Mutating a minibinder against a bacterial oxidoreductase

The target was a bacterial oxidoreductase, possibly a single domain of it, with this sequence: MGWFRRKSASRNSDSLSTQELQHLEQFSRTRRGVEAYTEPQTNVTAMTVVLIAHDGEWTRRRVGSHKQAAQLAERLAIPIYEVAAAGYPPRMREWTRRQKERKAV

The starting design was an 86-residue minibinder: QEEEEAERAFRRAIARLIRKARRLRREYKAFFYVRLRGGKVYVYFRVRFADGDSELEVEVEMSKRTFRRLRRRFREFFREALEELR

Modelled complex:
């Protein structure tokens, strides 16, 4: 028997913690053109929200539901899209490519 | 063109909603969300007032192809609409 049981860890996957919310708020506050995207829950993954800035920088967190993600987007005053409707924006891939190029110097 | 007509209809619907929200002269927050339902894309623009019980909403339906072709224009348009409401 471990000191920190799986029961406690699994509950954190269903909603944003205070620290996670503060991270997302700071990401949105410090960057321009932030938009939110939801990735659907699957049998093996939780639903996620991805914040993507104007330059393509992004951050991703688990959320408990579409409603929670929509409430977050409303709080941040940013648009929210389902990935199934919109697809990921190309700037996200371009950002990832630029980060790889910097590291490969 | 069908894409230009969809963009104009969306812009007009949002402009009408913004004017109505401003006439009510209450503190509000606005957000956009885009969802896929039954093979069609629905773009929502919602204004929620500070009392939490009142809201105004515009819903515009378009094909997935039309939405994806207009994405860059919608990103700019969404930003402008949010700034206009602040």
């Amino acid at each position: 028997m471990g000191w920190f049981r799986r029961k406690s860890a699994s509950r954190n996957s269903d909603s944003l913690s205070t620290q996670e919310l503060q991270h997302l708020e700071q990401f949105s506050r410090t960057r321009r053109g932030v938009e939110a995207y939801t990735e659907p829950q699957t049998n093996v993954t939780a639903m996620t929200v991805v914040l993507i800035a104007h330059d393509g920088e992004w951050t991703r967190r688990r959320v408990g539901s579409h409603k929670q993600a929509a409430q977050l987007a409303e709080r941040l005053a940013i648009p929210i899209y389902e990935v199934a409707a919109a697809g990921y924006p190309p700037r996200m891939r371009e950002w990832t490519r630029r980060q790889k190029e910097r590291k490969a110097v | 063109q069908e894409e230009e007509e969809a963009e104009r209809a969306f812009r007009r619907a949002i402009a009408r909603l913004i004017r109505k929200a401003r006439r009510l002269r209450r503190e509000y927050k606005a957000f956009f969300y885009v969802r896929l339902r039954g093979g069609k894309v629905y773009v929502y623009f919602r204004v929620r007032f500070a009392d939490g019980d009142s809201e105004l909403e515009v819903e515009v339906e378009m094909s997935k192809r039309t939405f994806r072709r207009l994405r860059r224009r919608f990103r700019e348009f969404f930003r402008e609409a949010l700034e206009e409401l602040r």

All structures and effects on binding described here were computed, and none was measured at the bench.

The binder's first strand lay alongside a target strand, with F32, V34 and L36 hydrogen bonding through their backbones to target I80 and E82. Its side chains, from F31 to L36, covered target E74 and much of the stretch from P79 to A85. Binder R35 formed a salt bridge with target E82, and R48, on the binder's second strand, formed one with target E74. The binder's second helix placed F67 against target Y81 and A86 and F78 against target P79, while its R68 and R71 hydrogen bonded to the target backbone. This was the first working design, and a script chose the mutations made from it.

Step 1 changed binder K to R at position 29 and R to L at position 71, a pair predicted to be neutral. On the first strand, R29 only grazed target E74 and R75, where the lysine had had no stable partner. On the second helix, L71 gave up the arginine's hydrogen bonds to the backbone of target A86 and Y88, but rested against target Y81 and A86. Nonpolar contact may have offset the lost bonds. Neither mutation was kept.

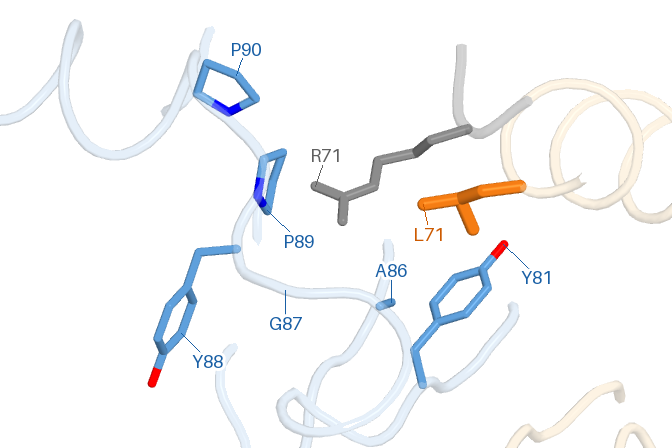
R to L at binder position 71, with the old side chain in gray, the new one in orange, and target residues including Y81, A86 and Y88 in blue. Dashes in these pictures mark polar contacts in a single prediction; only those that persist from model to model count as bonds in the text.

Step 2 combined R to M at position 48 with F to Y at position 78. The variant underperformed badly in silico and was dropped. It could not be placed reliably on the target, so its contacts were unknown. Methionine could not have maintained the salt bridge to target E74, and tyrosine added a hydroxyl to a ring that had sat against target P79, but this step did not separate the two effects.

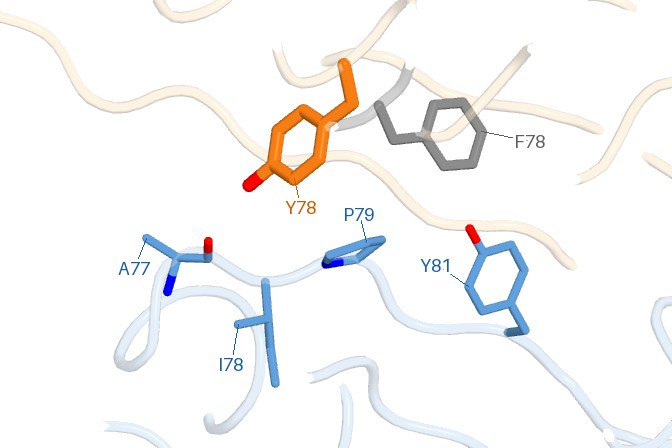
F to Y at binder position 78, with target A77, I78, P79 and Y81.

In step 3, L to K at position 36 left the modelled interaction about as strong as before. Like leucine, the lysine lay against target A84 and A85 and bonded through its backbone to target E82, so its hydrocarbon stem seemed an adequate substitute. Elsewhere, binder R68 and R71 lost hydrogen bonds to target A84 and Y88, respectively. The working design retained leucine.

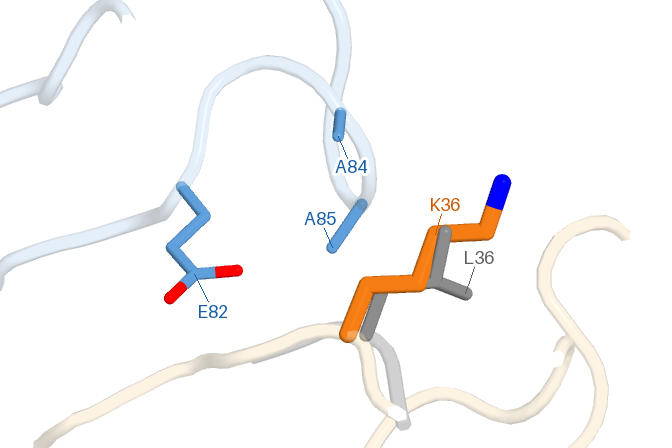
L to K at binder position 36, beside target E82, A84 and A85.

Step 4, R to L at position 79, was expected neither to help nor to hurt, and was not adopted. This second-helix arginine had only brushed target G33 and H54, and leucine made no lasting contact, as suited a position at the rim. Binder R75 gained a hydrogen bond to the backbone of target G33 and binder F78 reached target I78, while binder R68 lost its bond to target A84.

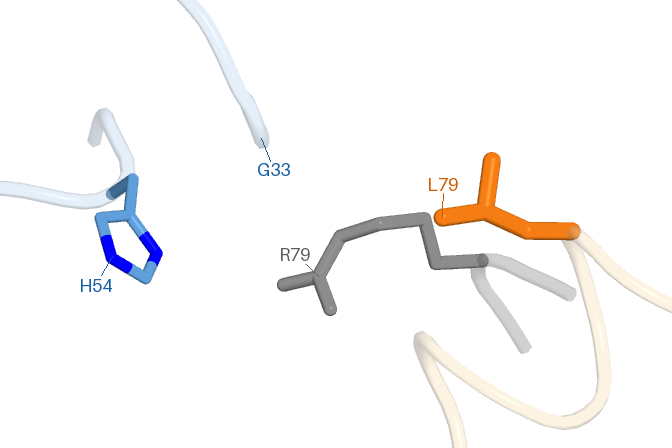
R to L at binder position 79, with target G33 and H54.

Step 5 made R to W at position 75, and the modelled interaction got weaker. The arginine, on the second helix, had leaned on target E35 while sitting near the like charge of target R91. Tryptophan removed that possible repulsion, yet the variant had no dependable pose. Its bulk, or the loss of a positive charge beside target E35, may have cost more than was gained. Arginine stayed.

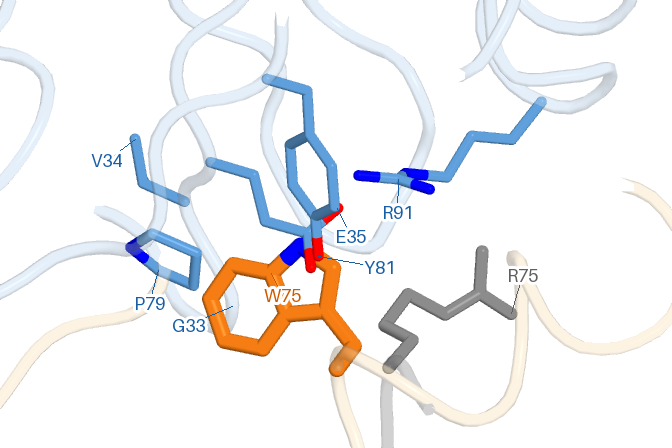
R to W at binder position 75, laid onto the earlier design's pose, with target residues including E35, Y81 and R91.

Step 6 introduced V to I at position 34, which was predicted to be strongly deleterious and was discarded. The valine had sat in the middle of the strand pairing, its backbone bonded to target I80 and E82 and its side chain against target Y81. The variant's placement was uncertain. Since isoleucine is only one carbon larger, a plausible reading was that the site had no room to spare.

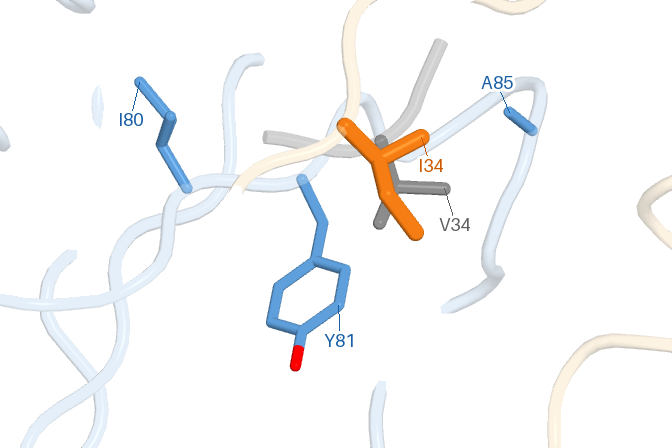
V to I at binder position 34, with target I80, Y81 and A85.

Step 7 paired R to D at position 37 with L to I at position 82. Together they were expected to hurt binding, and both were left behind. Neither R37 on the first strand nor L82 on the second helix had touched the target consistently, and the variant gave no trustworthy complex. The contacts did not explain the loss.

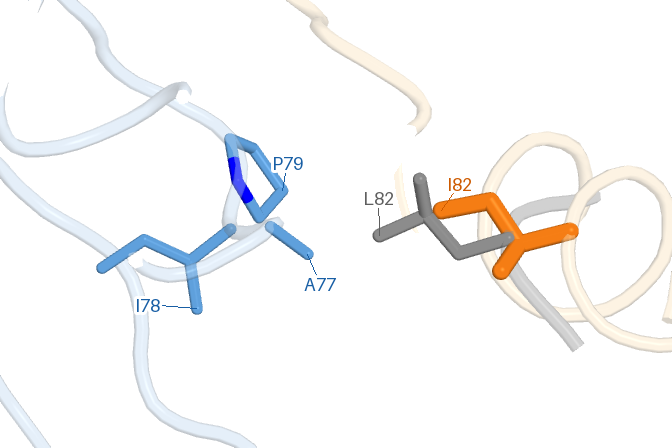
L to I at binder position 82, with target A77, I78 and P79.

With V to T at position 34 and R to K at position 68, step 8 underperformed the working design in silico and was set aside. No reliable pose emerged. Threonine has nearly valine's shape but would bring a hydroxyl toward target Y81, while the shorter lysine might miss the backbone of target A84 and A85, which the arginine had reached. Either mutation could have been responsible.

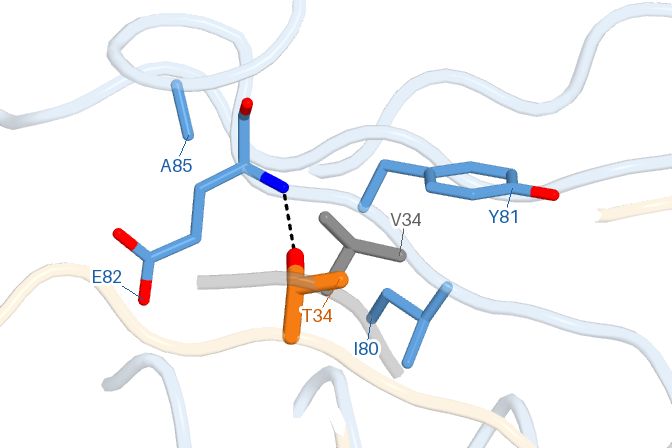
V to T at binder position 34, with target I80, Y81, E82 and A85.

Step 9 made V to I at position 34 along with R to I at position 35. The modelled interaction became much weaker, and the pair was rejected. The binder again lacked a well-defined position. Isoleucine at 35 ruled out the salt bridge to target E82, but the mutation at 34 had already caused a large loss alone, so the cost of removing that bridge remained unknown.

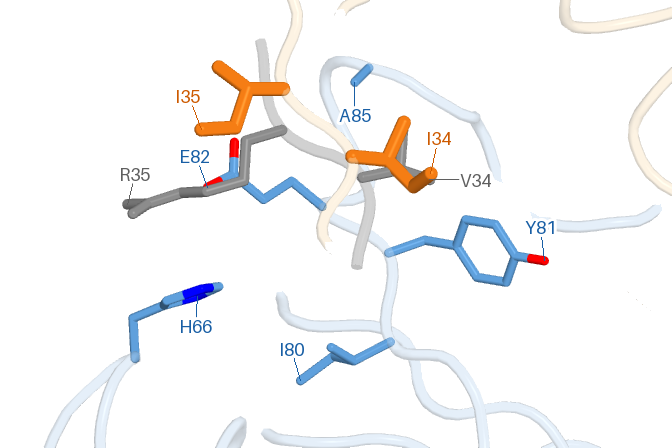
V to I at binder position 34 and R to I at position 35, with target residues including H66, Y81 and E82.

Step 10 combined Y to L at position 33 with R to K at position 71. The variant outperformed the working design in silico by a wide margin and replaced it. On the first strand, tyrosine had touched target I80, whereas leucine lay against both I80 and H66. K71 kept the arginine's contacts with target A86 and exchanged the bond to target Y88 for hydrogen bonds to target Y37 and the G87 backbone. Binder R75 also gained a salt bridge with target E35, and binder L82 met target I78. The smaller side chains may have let strand and helix settle more closely, though neither mutation could be credited alone.

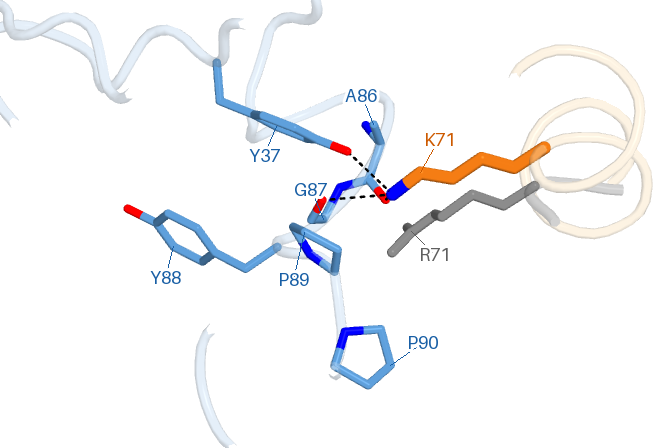
R to K at binder position 71, with target residues including Y37, A86, G87 and Y88.

Step 11, F to L at position 31, was predicted to be beneficial and was carried forward. The phenylalanine had rested on target E74, and leucine added A70 on the same target helix, suggesting that a branched side chain fitted this surface better than a flat ring. Binder F32 and K71 gained contact with target Y81, and binder R46 formed a salt bridge with target E74. In exchange, binder R35 lost its contact with target H66 and its bridge to target E82, and K71 lost its bond to target G87.

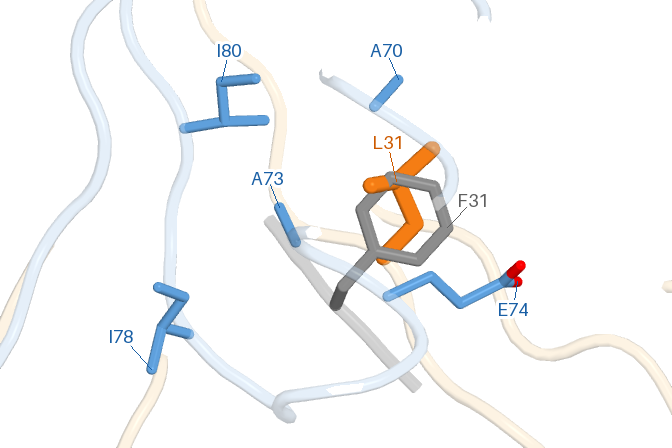
F to L at binder position 31, with target residues including A70, A73 and E74.

In step 12, K to R at position 64 made no appreciable difference in silico. Both side chains reached from the second helix to hydrogen bond with the backbone of target A84, and arginine also lay against target A85. That addition apparently counted for little here, and the working design was unchanged.

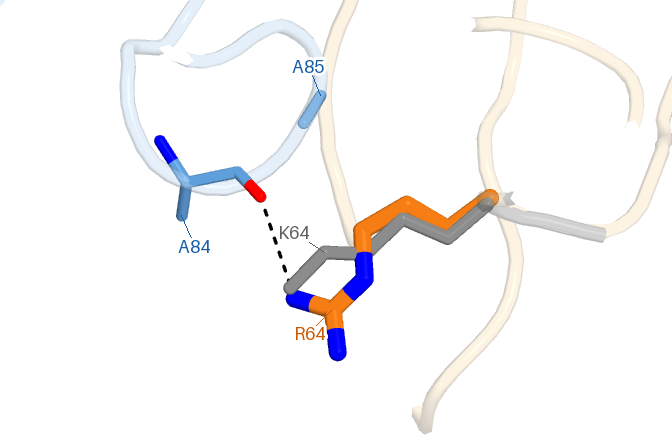
K to R at binder position 64, with target A84 and A85.

Step 13, V to E at position 34, was expected to hurt binding severely and was not kept. The variant could not be positioned with confidence. Glutamate would probably bury a charge where valine had met target Y81, and it is also less suited to a strand. Alongside the isoleucine and threonine variants, this suggested a site needing a compact, nonpolar side chain.

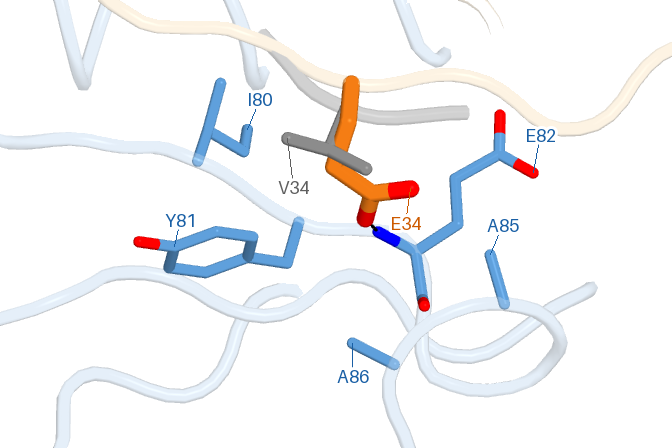
V to E at binder position 34, with target residues including I80, Y81 and E82.

Step 14 joined A to G at position 13 with K to R at position 64. The modelled interaction got stronger, and both entered the working design. R64 made the same contacts as in step 12, while position 13, on the first helix, had no stable target contact before or after. Binder L31 gained target A73, binder R35 recovered target H66 and the bridge to target E82, and binder R46 lost its bridge to target E74. Because R64 alone had been neutral, the glycine seemed to matter, by itself or in combination. It may have shifted the binder's internal packing, but the contacts did not establish this.

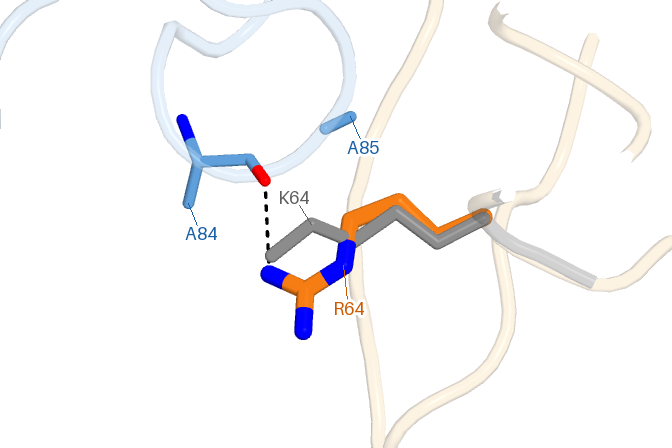
K to R at binder position 64, beside target A84 and A85.

Step 15, F to Y at position 78, was predicted to be neutral, so phenylalanine remained. Its ring had covered target A77, I78 and P79. Tyrosine kept the P79 contact and hydrogen bonded to the A77 backbone, an apparently even trade, while binder L31 lost touch with target A70. This tolerance pointed to position 48 as the likelier cause of the loss in step 2, although the surrounding design had since changed.

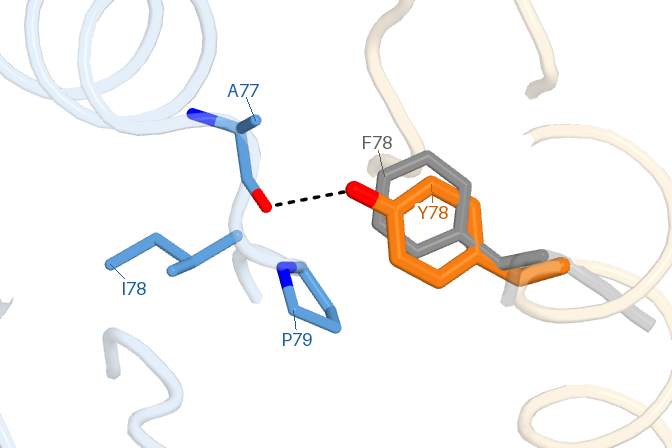
F to Y at binder position 78, with target A77, I78 and P79.

After K to A at position 29 in step 16, the modelled interaction was essentially unchanged. The lysine had by then come to rest against target E74, and alanine did likewise, suggesting that the long charged side chain added little. The mutation was not retained.

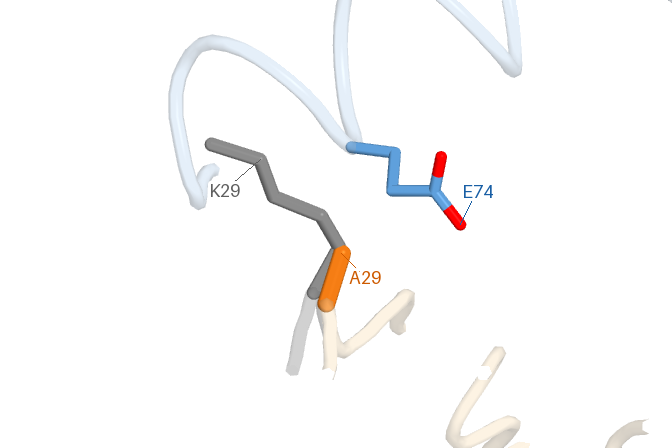
K to A at binder position 29, with target E74.

The best design came from step 14 and far outperformed the start in silico. It carried G13, L31, L33, R64 and K71, and its interface was predicted with confidence. Its sequence was: QEEEEAERAFRRGIARLIRKARRLRREYKALFLVRLRGGKVYVYFRVRFADGDSELEVEVEMSRRTFRRLKRRFREFFREALEELR

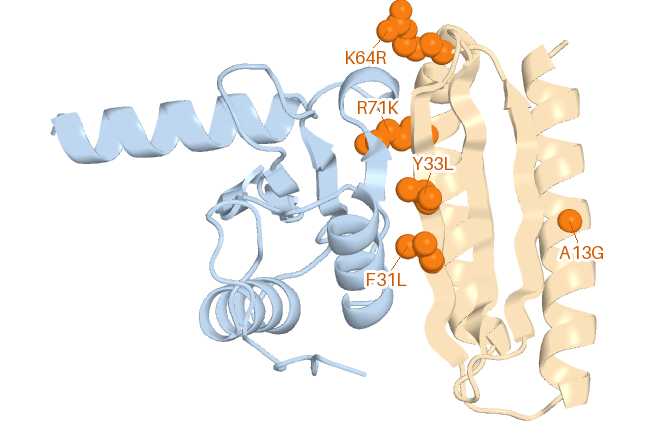
The final complex, with the target in pale blue, the binder in pale orange, and side chains that differ from the start as orange spheres.

The predictions favored a binder strand paired with target I80 to E82, with a small nonpolar valine at position 34 against target Y81. They favored leucine at 31 against the target helix at A70 to E74 and, as a jointly tested pair, leucine at 33 over target H66 and I80 with lysine at 71, which ended up reaching target E35 and Y37. Binder aromatics at 32, 67 and 78 covered the patch around target P79 and Y81. Binder arginines at 35, 48 and 75 met target E82, E74 and E35, respectively, while those at 64 and 68 bonded to the target backbone at A84 and A85. Binder positions 29, 36 and 79 tolerated the substitutions tried, and 78 accepted tyrosine in a later design. The predictions argued against extra bulk or charge at 34, against tryptophan at 75 and, less certainly, against a polar residue at 34 or giving up the salt bridge at 48.